# Tuning a minibinder against a DUF2087 domain

The starting design was an 86-residue minibinder that laid its second and third helices against a DUF2087 domain-containing protein from Spirochaetota.

Target sequence, possibly one domain of the protein: MTFMENVENLKTIVNSDGIIIRWPKKKEEKRAVLEYLITKFEKGCKYSELEVNLIIKKWHSFGDHSLLRRELYDAFLMDRSPDCSEYWVHETE

Starting binder: PSERERERSIEELKRLARELVERVRREAGGAVYERLDEARELYVPILKAFIKAGYISKEDGFNLTMYFKERAAELEREVEARERRQ

The binder's Val44, Leu47, Lys48, Ile51 and Lys58 surrounded the target's loop residue Phe76. To one side, its Asp37, Arg40, Glu41 and Lys69 formed salt bridges with a target helix bearing Arg70, Glu71 and Asp74. Its Phe62, Asn63 and Met66 reached another target helix, which carried Lys27 and Arg31.

All structures and binding outcomes here were estimated by computation, and none was measured. Each candidate was made by mutating the binder in the best design so far, and was compared with that design.

## The Phe76 loop and its neighbours

The first candidate changed Glu41 to Arg, Leu47 to Ile and Ile51 to Lys. Predicted target engagement fell, and no reliable bound structure emerged. Glu41 had paired with the target's Arg70, which an arginine could repel. Leu47 and Ile51 had rested on the target's Phe76, so reshaping one and charging the other may also have hurt.

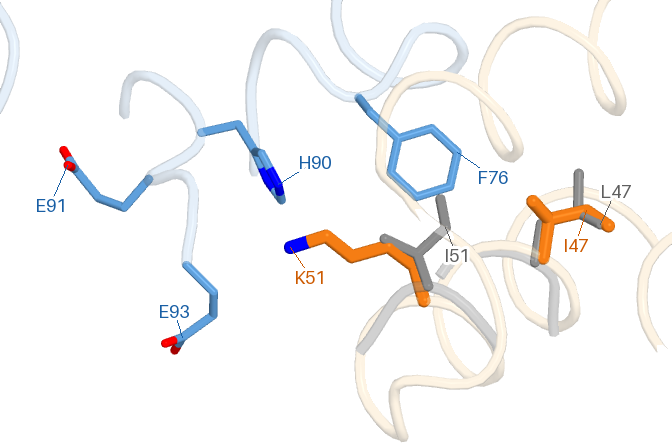
Ile51 to Lys and Leu47 to Ile near the target's Phe76 and His90, with old side chains in gray, new ones in orange and target residues in blue. These views use one predicted model apiece and draw its polar contacts as dashes; the discussion ignores those that don't recur across predictions.

Changing Arg40 to Met, Lys58 to Arg and Lys69 to Arg was predicted to loosen binding greatly. The model could not place this candidate with confidence. Methionine could not reproduce Arg40's salt bridge to the target's Asp74, while the longer arginines might have fitted differently at the target's Phe76 and Glu71.

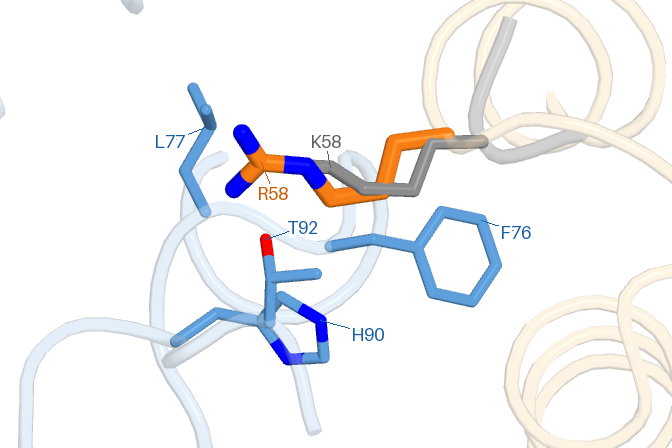
Lys58 to Arg beside the target's Phe76, Leu77, His90 and Thr92.

Glu41 to Asp, Ile51 to Val and Gly61 to His together made a large loss for predicted binding, leaving the pose uncertain. Gly61 had only grazed the target's Phe76, but glycine can leave room for a neighbouring ring. Histidine may have crowded that space, while the shorter valine offered less cover.

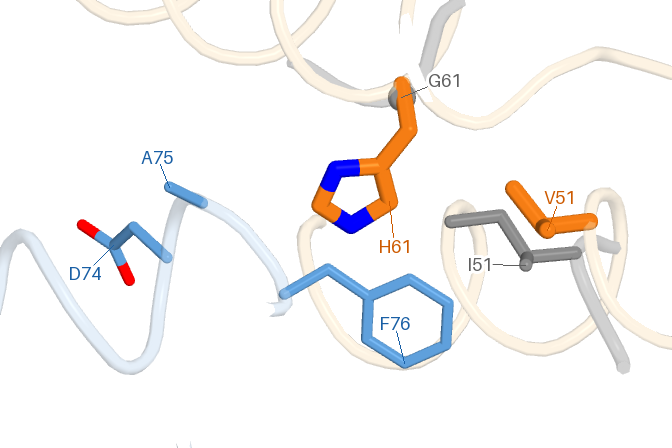
Gly61 to His and Ile51 to Val near the target's Asp74, Ala75 and Phe76.

With Arg40 to Ser, Lys58 to Arg and Phe62 to Trp, computed engagement was comparable to the best design so far. Ser40 traded the salt bridge with the target's Asp74 for a hydrogen bond to its Arg70. Arg58 kept the target's Phe76 but lost Thr92, and Trp62 stayed on the target's Arg31 and Ala75 while exchanging Lys27 for Lys30. A larger aromatic thus appeared tolerable, although the starting design was retained.

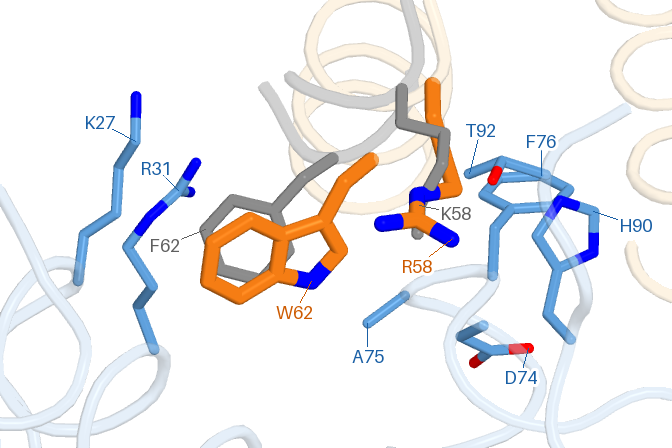
Phe62 to Trp and Lys58 to Arg with the target's Lys27, Arg31, Ala75 and Phe76.

A candidate carrying Gly61 to Val and Asn63 to Trp came out far looser in the prediction, with no dependable placement. Valine added a branched side chain close to the target's Phe76, and tryptophan replaced an amide that had hydrogen-bonded to the target's Lys27. Either could have disturbed the fit.

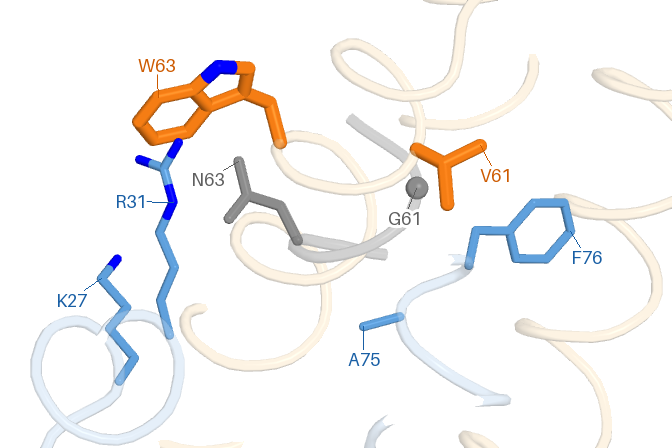
Gly61 to Val and Asn63 to Trp near the target's Lys27, Arg31, Ala75 and Phe76.

## From the target's Arg70 to Asp79

Asp37 to Glu, Arg40 to Glu and Pro45 to Ala amounted to a large predicted loss, and the complex was poorly defined. Asp37 had paired with the target's Arg70, and Arg40 with its Asp74. Lengthening one partner and reversing the other's charge may have upset this network. Pro45 had merely brushed the target's Tyr73.

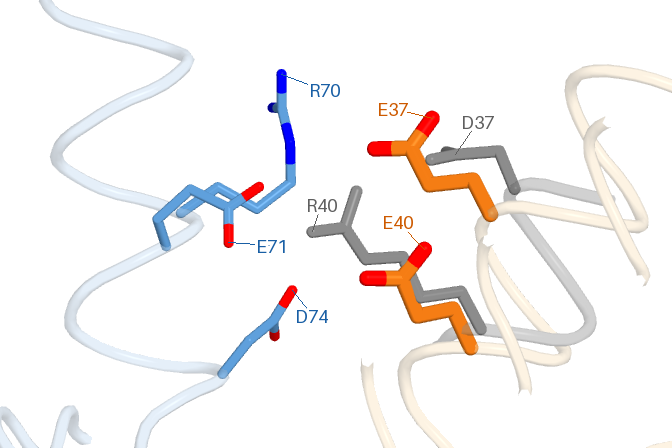
Arg40 to Glu and Asp37 to Glu facing the target's Arg70, Glu71 and Asp74.

Gly61 to Phe with Phe62 to Tyr sharply reduced modelled engagement and gave no trustworthy pose. Tyrosine added a hydroxyl to a ring that had lain against the target's Lys27, Arg31 and Ala75. Position 61 again gained bulk beside the target's Phe76, which suggested crowding, though it was never mutated alone.

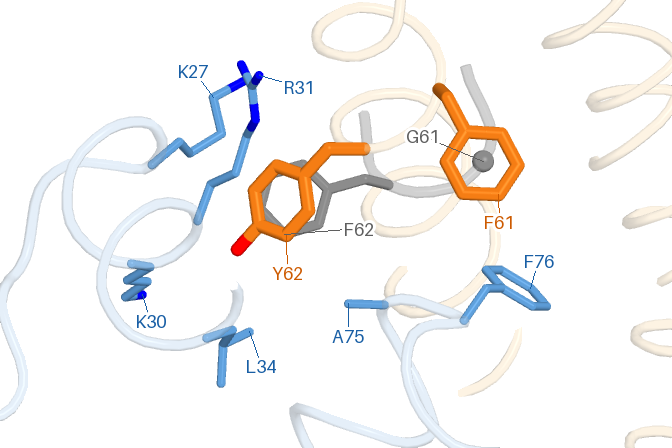
Phe62 to Tyr and Gly61 to Phe among the target's Lys27, Arg31, Leu34, Ala75 and Phe76.

The pairing of Glu41 to Asp and Lys48 to Arg was predicted to bind more tightly, and it became the best design so far. Asp41 gave up the salt bridge to the target's Arg70 and only skimmed it. Arg48 did what lysine had done: it lay against the target's Tyr73 and Phe76, hydrogen-bonded to the Tyr73 backbone and paired with Asp79. Arginine's flat, charged tip suits a site mixing aromatic and acidic groups, but the contacts alone did not explain the gain.

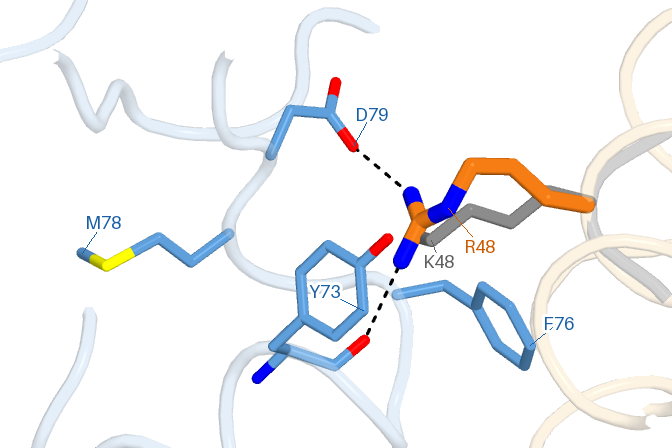
Lys48 to Arg beside the target's Tyr73, Phe76, Met78 and Asp79.

## The nonpolar centre

On this new background, Leu47 to Lys, Ile51 to Gly and Phe62 to Leu were a large loss for computed binding. No convincing complex formed in the model. The mutations put a charge beside the target's Phe76, removed a side chain that had covered it and took away the ring on the target's Ala75, probably eroding the nonpolar fit.

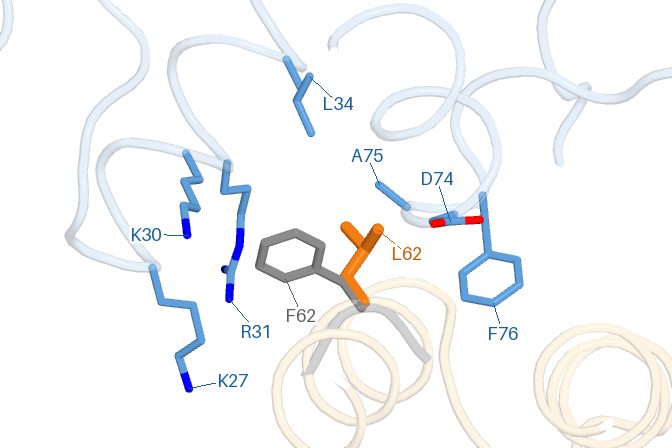
Phe62 to Leu, overlaid on the earlier design's pose, with the target's Lys27, Arg31, Ala75 and Phe76.

Leu47 to Phe and Phe62 to Val cut predicted engagement steeply, again without a settled pose. Both residues remained hydrophobic, so shape seemed to matter as well. Phenylalanine may have been too large against the target's Phe76, or valine too short to span its Lys27, Arg31 and Ala75.

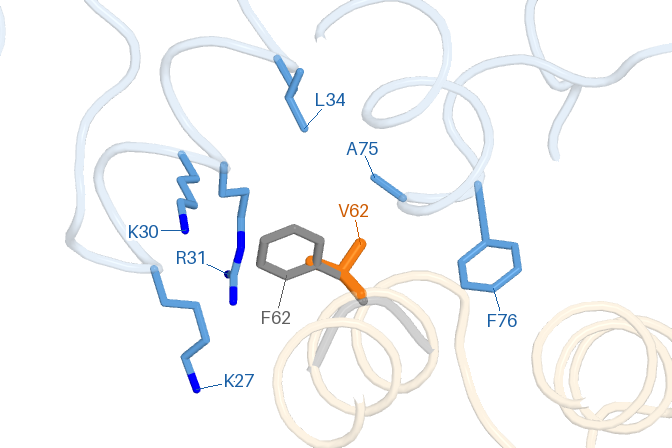
Phe62 to Val, overlaid on the earlier design's pose, near the target's Lys27, Arg31 and Ala75.

Leu47 to Asp, Ile51 to Arg and Asn63 to Asp gave a candidate expected to bind far more loosely, whose position remained unresolved. Asp63 could in principle have paired with the target's Lys27. However, the other mutations put charges where hydrocarbon had met the target's Phe76, and burying charges usually costs favourable interactions with water.

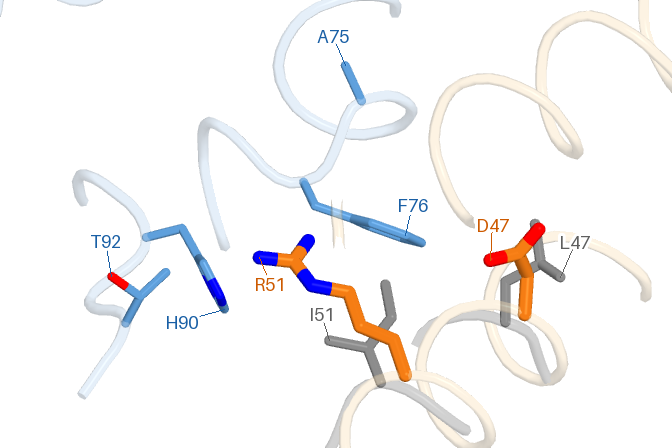
Ile51 to Arg and Leu47 to Asp around the target's Ala75, Phe76, His90 and Thr92.

## The charged rim

Asp37 to Asn with Lys58 to Phe was a loss for predicted binding. Neutral Asn37 lost the salt bridge to the target's Arg70 and found no lasting contact. Phe58 still touched the target's Phe76 and added His90, so the missing charge pair was a plausible cause.

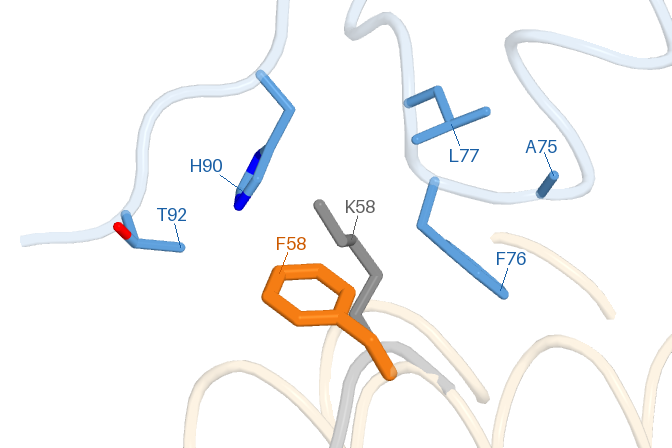
Lys58 to Phe beside the target's Phe76, Leu77 and His90.

Under Arg40 to Glu, Lys58 to Arg and Glu59 to Asp, modelled engagement declined. Glu40 paired with the target's Arg70 but sat near its like-charged Asp74, and the binder's Asp37 lost its own bridge to that arginine. Arg58 added contact with the target's Leu77. Asp59 left the target's Arg31, which glutamate had both lain against and paired with, and approached the target's acidic Glu35. The new charge pair apparently did not repay these costs.

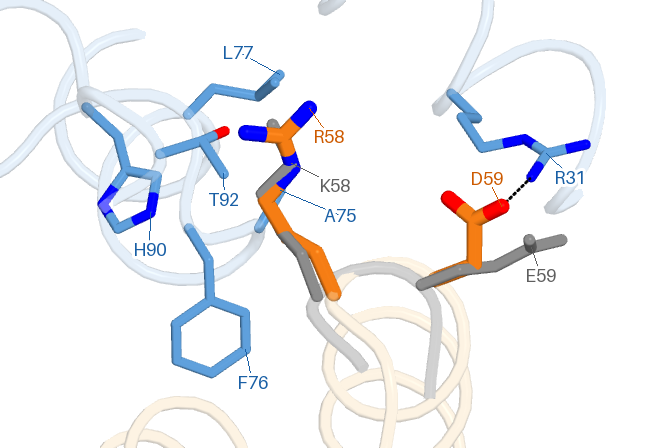
Lys58 to Arg and Glu59 to Asp near the target's Arg31, Phe76 and Leu77.

Arg40 to Lys and Asp41 to Thr were computed to loosen binding. Lys40 preserved the salt bridge to the target's Asp74 but no longer rested on its Arg70, and Thr41 made no persistent contact. The binder's Asp37 also lost its bridge, and its Val44 lost contact with the target's Asp74. Keeping the charge at position 40 had not been enough to preserve the surrounding network.

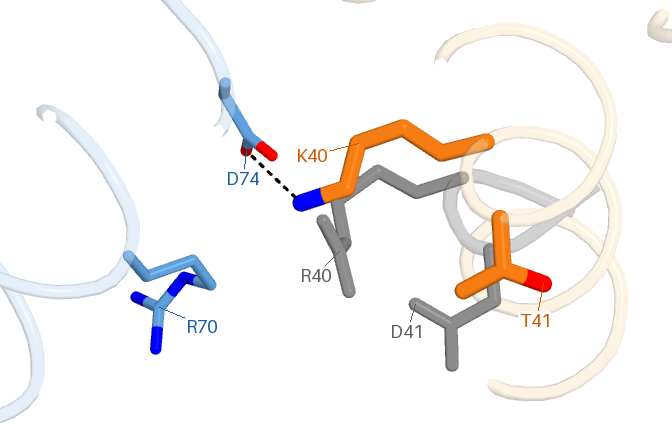
Arg40 to Lys and Asp41 to Thr facing the target's Arg70 and Asp74.

Asp41 to Ser with Lys69 to Tyr brought a large predicted loss and no credible binding mode. Lys69 had formed salt bridges with the target's Glu71 and Asp74, which neutral tyrosine could not supply. Serine meanwhile removed a negative charge near the target's Arg70, so either side of this charged patch may have suffered.

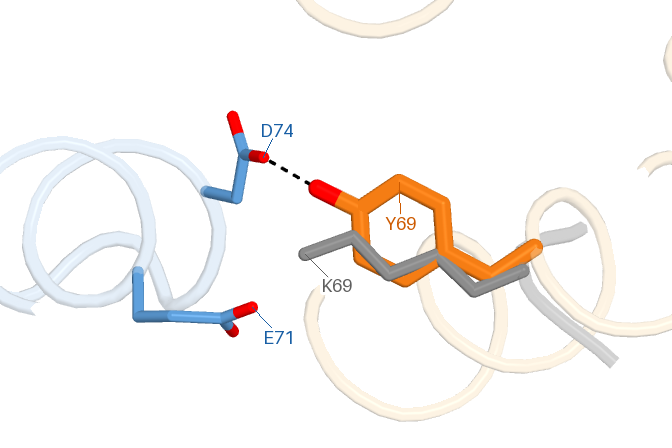
Lys69 to Tyr beside the target's Glu71 and Asp74.

## Along the binder's second and third helices

Tyr43 to Leu, Pro45 to Asp and Glu59 to Met greatly improved predicted engagement, and all were carried forward. Met59 lay against the target's Arg31 without glutamate's salt bridge, suggesting that nonpolar contact could serve there. Position 43 had no sustained target contact before or after, and Asp45 only brushed the target's Tyr73, although the binder's Arg48 gained a further hydrogen bond to that tyrosine. Removing a proline may have steadied the second helix, but an earlier candidate with Ala45 had fared poorly, and no single mutation could be credited.

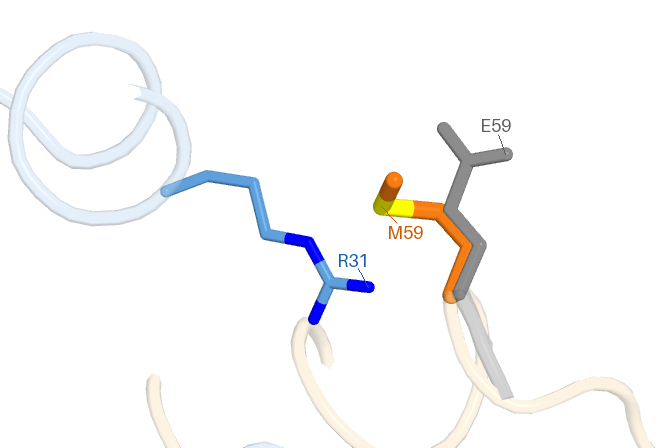
Glu59 to Met beside the target's Arg31.

The combination of Asp37 to Arg, Ile46 to Pro and Glu70 to Gln was predicted to be far looser. Arg37 lost both the salt bridge and the backbone hydrogen bond that aspartate had made with the target's Arg70. The binder's positions 46 and 70 had no regular target contact in either form, but proline lacks the backbone NH a helix relies on. It may have distorted the second helix, where Val44 slipped off the target's Asp74.

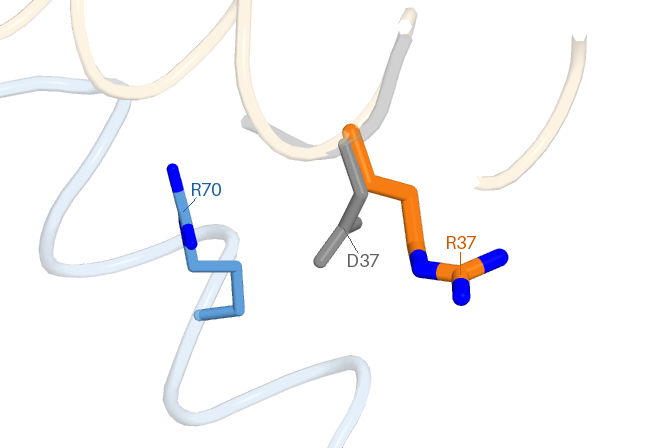
Asp37 to Arg facing the target's Arg70.

Lys58 to Gln, Asn63 to Pro and Met66 to Val were a large loss for modelled binding. Gln58 gained hydrogen bonds to the target's His90 and Phe76 backbone. Pro63, however, only rested against the target's Lys27, where asparagine had hydrogen-bonded, and Val66 kept that lysine but fell short of the target's Lys30. The binder's Val44 also lost the target's Phe76, and its Thr65 lost a hydrogen bond to the target's Asp74 backbone. A proline in the third helix may have shifted the whole fit.

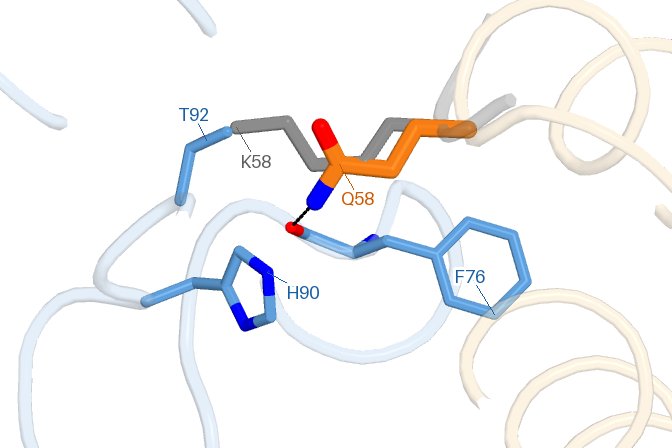
Lys58 to Gln near the target's Phe76, His90 and Thr92.

With Asp45 to Ser, Lys58 to Arg and Thr65 to Val, predicted engagement improved, and the candidate was kept. Ser45 had no stable target contact. Arg58 retained lysine's contacts with the target's Phe76 and His90 and added a hydrogen bond to the Phe76 backbone, despite nearing the target's positive Arg31. Val65 exchanged threonine's hydrogen bond to the target's Asp74 backbone for contact with Phe76. Closer enclosure of that residue may explain the gain, although Arg58 had also appeared in candidates that did not improve.

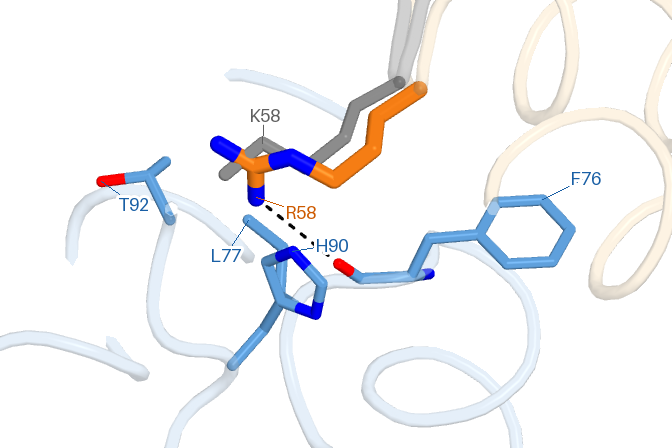
Lys58 to Arg with the target's Phe76, Leu77, His90 and Thr92.

## What this target wants from a binder

That candidate was the best overall, with a confidently modelled interface and far better predicted binding than the start. It carried Glu41 to Asp, Tyr43 to Leu, Pro45 to Ser, Lys48 to Arg, Lys58 to Arg, Glu59 to Met and Thr65 to Val.

Final binder: PSERERERSIEELKRLARELVERVRREAGGAVYERLDEARDLLVSILRAFIKAGYISRMDGFNLVMYFKERAAELEREVEARERRQ

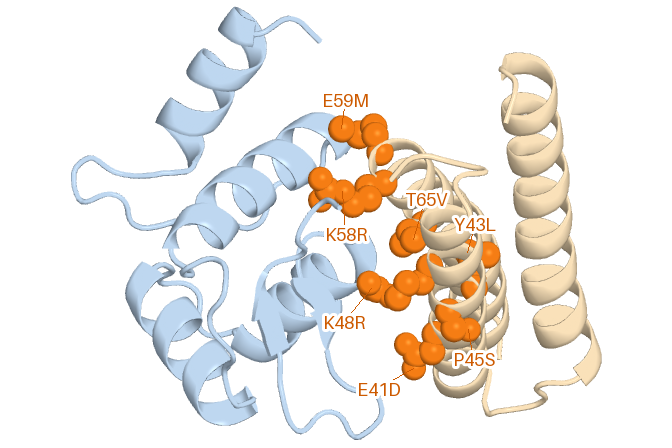
The whole final complex, with the target in pale blue, the binder in pale orange and side chains that differ from the start as orange spheres.

Because mutations came in groups, each preference is an inference. The predictions favored enclosing the target's Phe76 with the binder's aliphatic Val44, Leu47, Ile51 and Val65, leaving room at Gly61. Long basic side chains suited the edges, with Arg48 reaching the target's Tyr73 and Asp79, and Arg58 its Phe76 backbone and His90. Against the target's Lys27, Lys30 and Arg31, the models favored a large aromatic at binder position 62, methionines at 59 and 66, and a hydrogen-bonding Asn63.

At the charged patch, they favored the binder's Asp37 and Asp41, both paired with the target's Arg70 in the final model, and its Arg40 and Lys69 facing the target's Glu71 and Asp74, though Ser40 was tolerated in one combination. The predictions argued against charges at binder positions 47 and 51, bulk at 61, smaller side chains at 62, losing the charge at 37 or 69, and new prolines in either binding helix.